Interviewer: The target is an SCP-2 sterol transfer family protein from Simiduia: MSLTFTQLQQRFEAGFLPEKAAGLDSLFQYVVPDGSNFFMRVAGGALDLSAGDAVDPADLIITLEWHTLEQLLAGELSSMQAFMFGHIKVQGSLSLASRLIELFSTDAQH

The starting binder is a nanobody: EVQLVESGGGVVQPGRSLRLSCAASGFTVSGSLMHWVRQAPGKGLEWIGNIFPNGKAFYNPSLKSLVTISRDDSTNTLYLQMNSLRAEDTAIYYCARSEVDEDGDFYYFGADSWGKGTLVTVSS

Predicted structure:
């Protein structure tokens, strides 16, 4: 059973660490070839998910299949294990990628 | 030419500590996303942790309290400190580098360069 977009947003919000978002005003585009794209804005210490593709250029583009996303959200796979073994591709600054990992610490993704 | 050479492995008793080294040449460790990975006998690869150019390190949650990754820019060397070693930590330990886009964009795959590994055997 696939998550609804509302459930997806709830899962992202549940794992989000606002204290790690200081100074961020960044747009993260998620490309999901076997599912539906969405994007995340992190600004003012908060996140907001939107369906589809952002009109503005994304600061970081994250590409993963839907199954990989579900494993990450269920705590069955850490984001760094997914990066290491090629299940997530990332385009954009390496510094911003490291901040993204901090926003959803591996402990919060259990 | 890019080279990664791990050292510091050997036979150690359970409960002891060990520091592994990864001497790098052909690139700068401090400018790269670097990883430690291990492979126990008869098992697949297990990611241990990494360190980003900005110095942030991230760890496999199951190992987080037992390991520390650091680097020495003056010797271009990556380190893995392991504490309270157990028999299940017996493995070949590898360091690895992730690819970075030449144009300053980051296109992250897994590791693009690997060392030959150093064997750690935890045995009484």
């Amino acid at each position: 059973m696939s998550l609804t977009f509302t459930q997806l947003q709830q899962r992202f919000e549940a794992g989000f660490l606002p204290e790690k978002a200081a100074g961020l005003d960044s747009l993260f585009q998620y490309v999901v070839p076997d599912g539906s794209n969405f994007f995340m804005r992190v600004a003012g210490g908060a996140l907001d998910l939107s369906a589809g593709d952002a009109v503005d250029p994304a600061d970081l583009i994250i590409t993963l299949e839907w199954h990989t996303l579900e494993q990450l959200l269920a705590g069955e796979l850490s984001s760094m294990q997914a990066f290491m073994f090629g299940h997530i591709k990332v385009q954009g600054s390496l510094s911003l990628a490291s901040r993204l990992i901090e926003l959803f610490s591996t402990d919060a993704q259990h | 030419e890019v080279q990664l050479v791990e050292s510091g492995g050997g036979v150690v008793q359970p409960g002891r500590s060990l520091r592994l080294s990864c001497a790098a040449s052909g690139f700068t460790v401090s400018g790269s996303l670097m990883h430690w990975v291990r492979q126990a006998p008869g098992k697949g690869l297990e990611w241990i942790g990494n360190i980003f150019p900005n110095g942030k390190a991230f760890y496999n949650p199951s190992l987080k309290s037992l390991v520390t990754i650091s680097r020495d820019d003056s010797t271009n060397t990556l380190y893995l400190q392991m504490n309270s070693l157990r028999a299940e930590d017996t493995a070949i330990y590898y360091c690895a580098r992730s690819e970075v886009d030449e144009d300053g964009d980051f296109y992250y795959f897994g590791a693009d360069s690997w060392g030959k590994g150093t064997l750690v055997t935890v045995s009484s």

How does it sit?

Designer: Numbering each chain sequentially, framework L45 and W47 cover target M80, M84 and F85. In CDR2, F52, P53 and F58 lie along target L94, S98, I101 and E102, with K56 salt-bridging that glutamate. In CDR3, F106 meets target V90. All structures and outcomes here are computed predictions about the interface, not measurements.

Interviewer: Binder H35 has no steady partner, P53 touches target L94, and F106 target V90. Is the predicted effect of H35I, P53Y and F106R on affinity positive, negative, or null?

Designer: Negative. No reliable pose emerges. Arginine may suit that nonpolar spot poorly, but the swaps aren't separated.

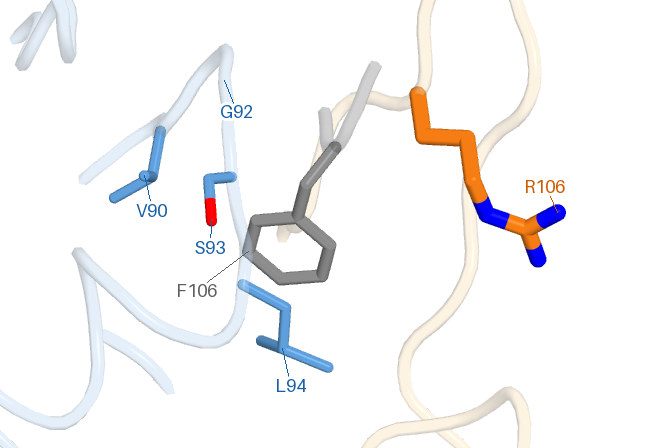
F106R near target V90, G92 and L94, with the old side chain gray, the new orange and target residues blue. Throughout, dashed lines are the polar contacts of just the one model drawn; a bond that most other predictions lack is treated as absent in the text.

Interviewer: Take P53A, F58N and A111T. P53 meets target L94, F58 covers target S98, I101 and E102, and A111 has no steady contact. Is this variant predicted to hold on more tightly?

Designer: Seemingly not; its grip loosens. Its placement is uncertain, perhaps for want of F58's ring.

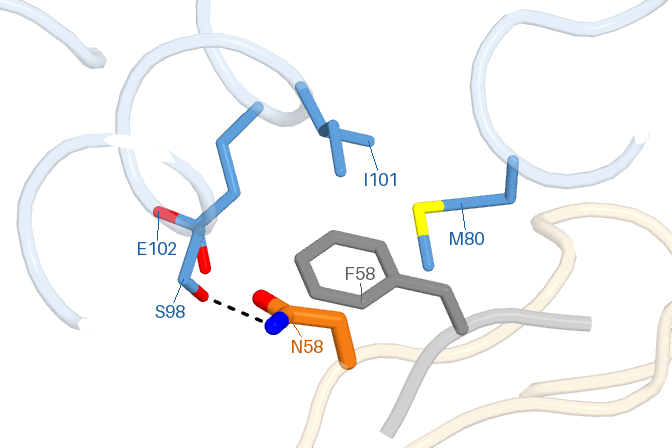
F58N beside target S98, I101 and E102.

Interviewer: Rate F58Y with A111L, at that same ring and unengaged alanine: helps, hurts, or neutral?

Designer: Hurts predicted binding, again without a dependable pose. Either the added hydroxyl or the larger leucine could be responsible.

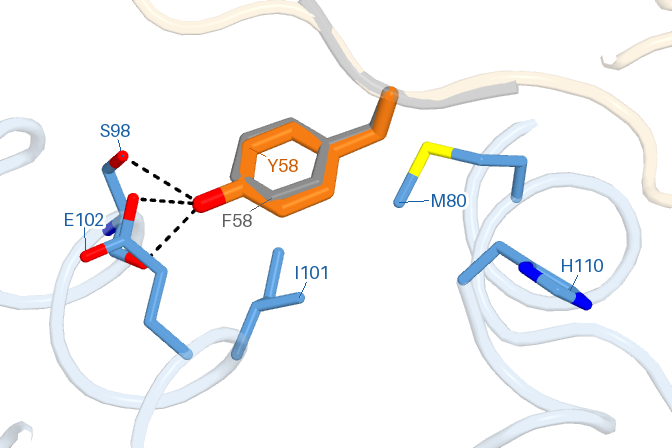
F58Y beside target M80, S98, I101 and E102.

Interviewer: F106 rests on target V90, and Y107 grazes target K89 and V90. Is F106I with Y107N neutral for binding?

Designer: No, it's predicted to be beneficial, and becomes the reference, the design we build on. I106 contacts target F83, V90 and L94 and makes a backbone hydrogen bond with target G92, while N107 brushes target V90 and Q91. Branched isoleucine may fit this hydrophobic patch better, letting the backbones pair.

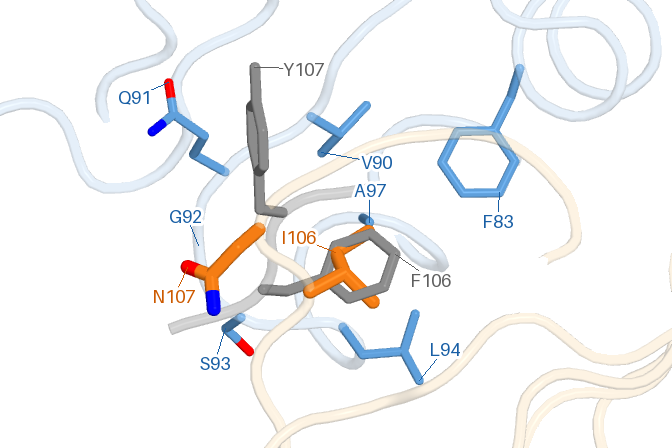
F106I and Y107N with target F83, V90, Q91, G92 and L94.

Interviewer: D105 now touches target G92, and F109 target K89. Classify the D105R, F109S variant as affinity-enhancing, affinity-reducing, or neutral.

Designer: Strongly affinity-enhancing in the prediction, and the new reference. R105 stays against target G92, S109 meets target F83, and W47 gains target M84 and F85. Shedding either the negative charge or the bulky ring may help the loop settle.

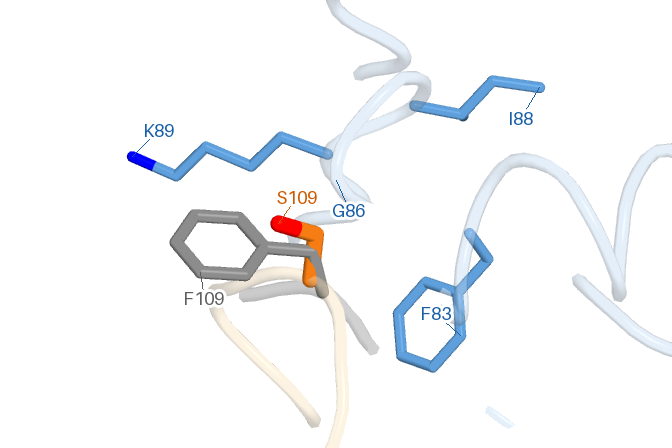
F109S among target F83, G86, I88 and K89.

Interviewer: N54 skims target S98, and G104 bonds backbone to backbone with target L94. Is the effect of N54S with G104Y positive, negative, or null?

Designer: Negative for computed affinity. S54 has no steady contact, Y104 keeps the bond, and F58 and P61 lose some packing. Glycine's flexibility may matter here.

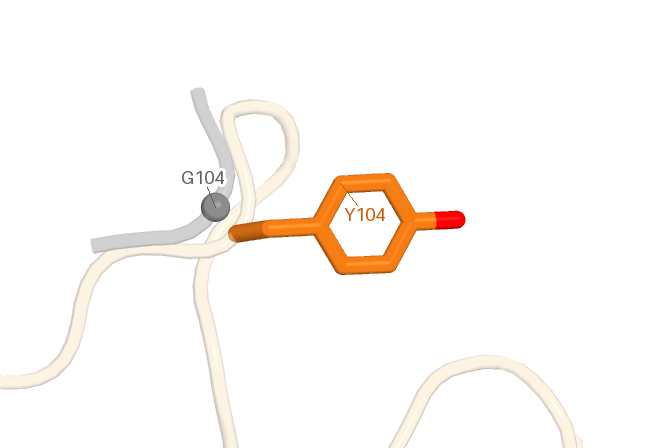
G104Y, with no target residue near enough to draw.

Interviewer: Consider A57L, S98T and Y108A. A57 lacks a steady partner, binder S98 touches target F83, and Y108's backbone pairs with target V90. Is the modelled hold tighter?

Designer: Seemingly yes, making this the reference. A108 keeps the pairing and touches target F83, which T98 only grazes; L57 remains unengaged. K56 gains a hydrogen bond to target S98, and S109 to target I88. The smaller residue at 108 may let the strand seat closer.

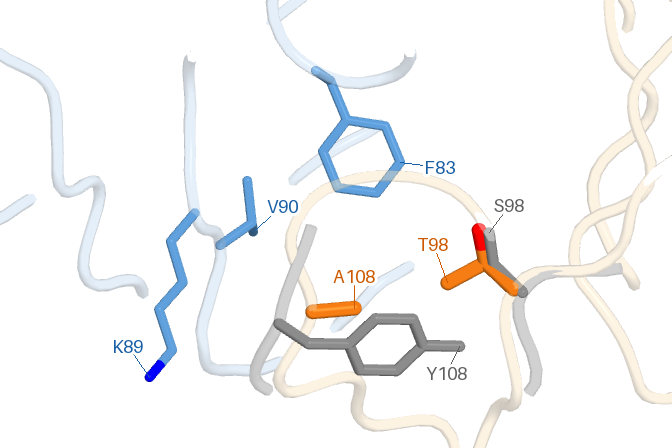
Y108A and S98T with target F83, K89 and V90.

Interviewer: V100 and G104 contact target L94; S109 touches target K89 and hydrogen-bonds to the backbone of target G86 and I88. Rate V100L, G104V and S109I together: helps, hurts, or neutral?

Designer: Hurts, by prediction. L100 and V104 retain target L94, but I109 only packs where serine bonded. The missing hydroxyl, added bulk or lost glycine could each contribute.

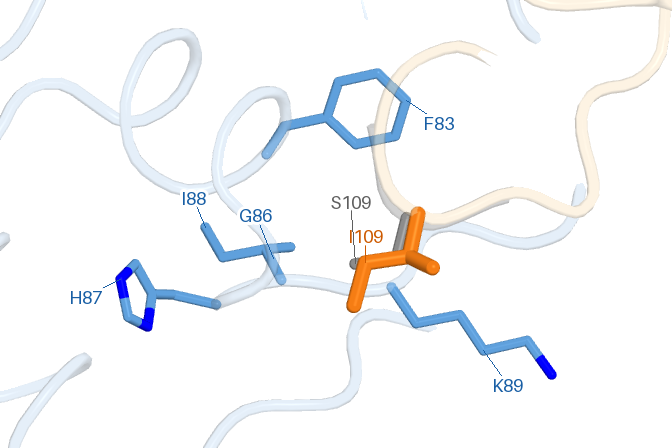
S109I beside target G86, I88 and K89.

Interviewer: P53 lies against target L94, and R105 against target G92. Is P53M with R105H a neutral change?

Designer: Yes, about neutral for predicted binding, so the reference stays. Both contacts persist, and H105 adds target S93, suggesting arginine itself isn't required.

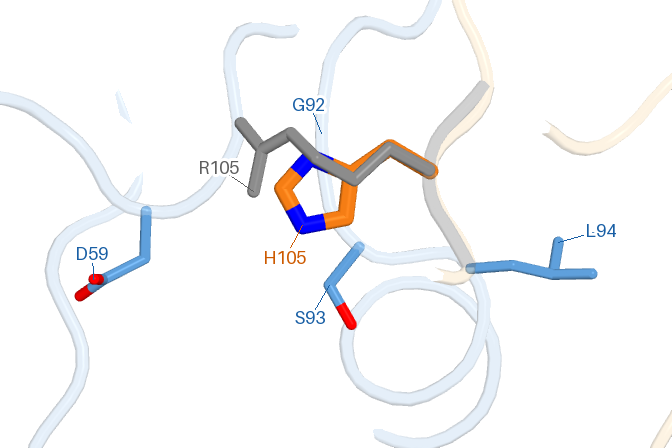
R105H near target D59, G92 and S93.

Interviewer: N107 touches target Q91, and A111 just reaches target M84. How would you classify N107D with A111P for affinity?

Designer: Neutral, as modelled. D107 salt-bridges target K89 and P111 packs against target M84, but S109 loses its bond to target I88, and W114 its contact with target M84. Gains and losses may cancel.

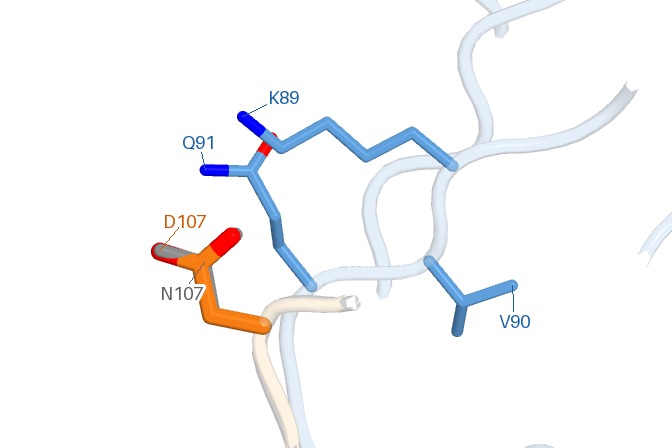
N107D with target K89, V90 and Q91.

Interviewer: K56 bonds to target S98 and E102, though near like-charged target R99. G110's backbone bonds to target F83. Is the effect of K56Y with G110L positive, negative, or null?

Designer: Negative, with a large predicted drop. Y56 touches target E102 without the salt bridge or hydrogen bond, and L110 trades its backbone bond for contact with target G86. Packing apparently cannot replace those polar links.

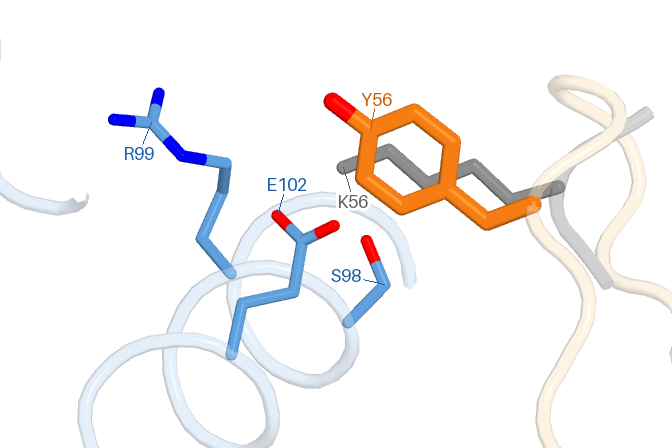
K56Y beside target S98, R99 and E102.

Interviewer: L33 and F52 share target L94, F52 also meets target S98, and T98 grazes target F83. Does the L33I, F52Y, T98D variant hold more tightly?

Designer: Seemingly not; its predicted grip loosens greatly, leaving no trustworthy pose. Burying aspartate's charge beside a phenylalanine is one possible cause.

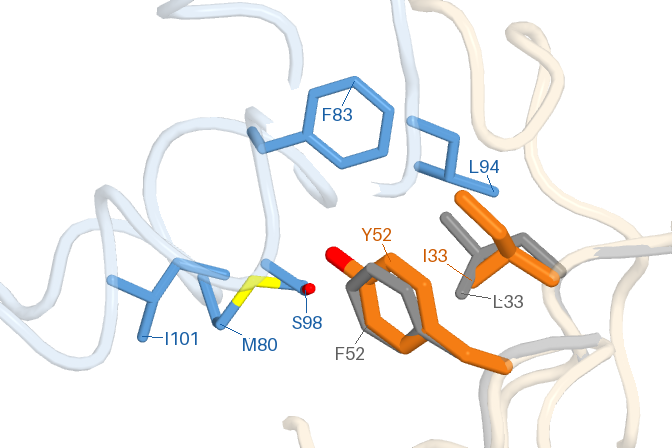
F52Y and L33I, laid onto the reference's pose, near target F83, L94 and S98.

Interviewer: N54 and T98 lightly touch target S98 and F83, respectively. Rate N54Y with T98N: helps, hurts, or neutral?

Designer: Neutral in the prediction. Y54 finds no steady partner. N98 packs against target F83 while I106 loses target F83 and V90, possibly an even trade.

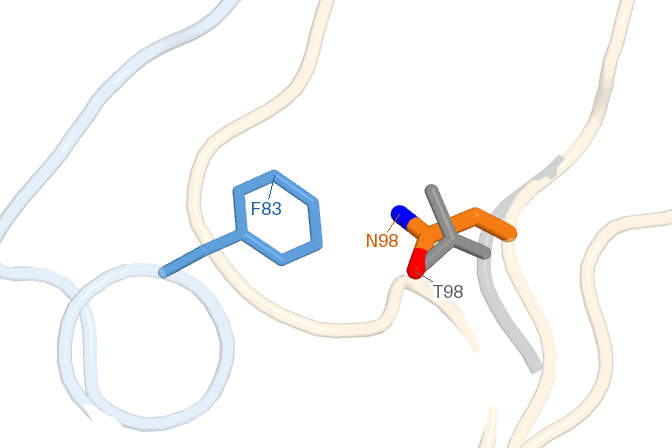
T98N beside target F83.

Interviewer: N107 meets target Q91, and S109 bonds to target G86 and I88. Is N107S with S109A neutral for binding?

Designer: Yes, neutral as computed. S107 skims the target strand, and A109 touches target G86 and K89 without those bonds. Smallness may matter more than the hydroxyl at 109.

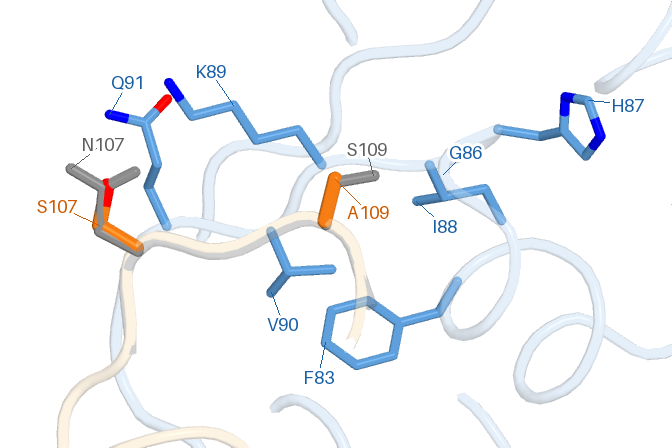
S109A and N107S along target G86, I88, K89 and Q91.

Interviewer: Back to P53 on target L94 and R105 on target G92. Classify P53I with R105Y: affinity-enhancing, affinity-reducing, or neutral?

Designer: Predicted neutral. Both contacts survive and Y105 adds target S93, so these positions seem fairly accommodating.

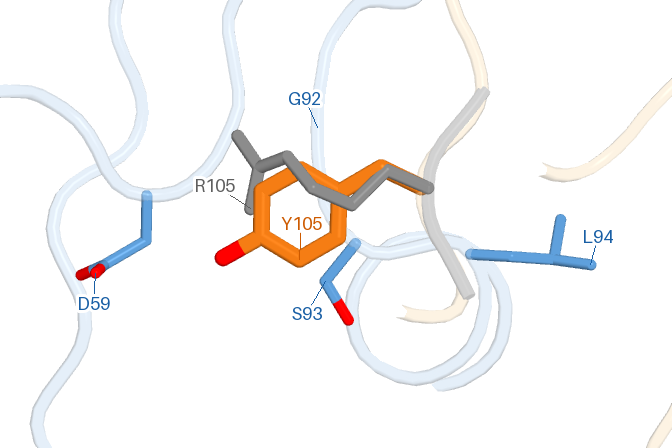
R105Y near target D59, G92 and S93.

Interviewer: H35 now touches target M84, and G110 bonds to target F83's backbone. Is the effect of H35Y with G110W positive, negative, or null?

Designer: Sharply negative for modelled affinity. Both new rings contact target M84, and Y35 reaches target F83, but the backbone bond disappears. As with leucine, bulk at 110 probably prevents close approach.

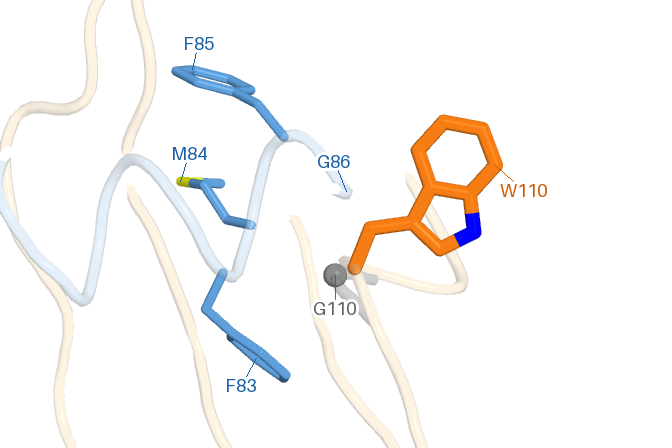
G110W beside target F83, M84, F85 and G86.

Interviewer: R105 rests on target G92, and A111 brushes target M84. Does the R105Q, A111R variant hold more tightly?

Designer: Seemingly not; its expected grip is far looser, and its pose is unresolved. Since 105 tolerates histidine and tyrosine, I suspect the long, charged arginine at 111.

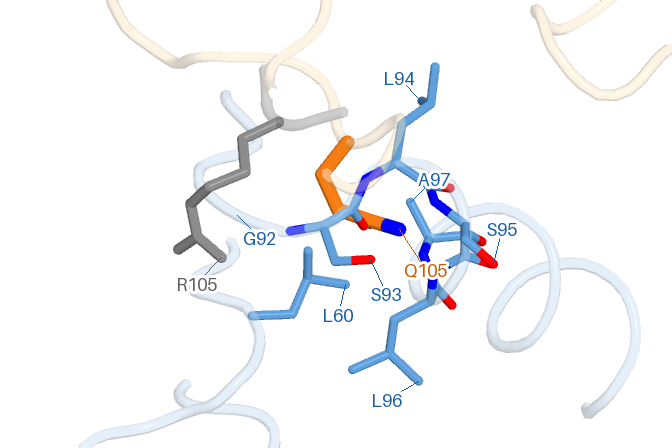
R105Q, laid onto the reference's pose, near target G92, S93 and L94.

Interviewer: Which design comes out best overall?

Designer: The one carrying A57L, S98T, D105R, F106I, Y107N, Y108A and F109S, predicted to bind far better than the start: EVQLVESGGGVVQPGRSLRLSCAASGFTVSGSLMHWVRQAPGKGLEWIGNIFPNGKLFYNPSLKSLVTISRDDSTNTLYLQMNSLRAEDTAIYYCARTEVDEDGRINASGADSWGKGTLVTVSS

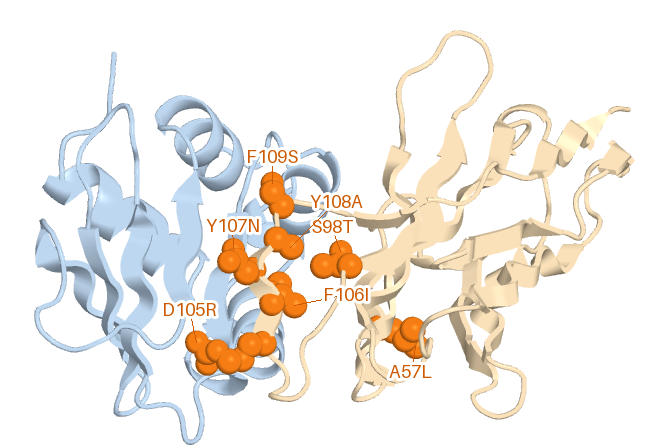
The whole final complex, with the target pale blue, the binder pale orange and side chains differing from the start as orange spheres.

Interviewer: What does this target want from a binder?

Designer: The predictions favor a CDR3 lying close enough for binder 104, 106, 108 and 110 to make backbone bonds with target L94, G92, V90 and F83. That suggests glycine at 104 and 110, a branched hydrophobe at 106, and small residues at 108 and 109.

They also favor keeping binder V37, L45 and W47 over target F85, the F52 and F58 rings against the helix around target S98, and K56 paired with target E102. Binder 53, 105 and 107 allow some variety. Avoid bulk at 104 and 110, and be wary of charge at 98, 106 or 111. Because every variant combines swaps, these single-position preferences remain inferences.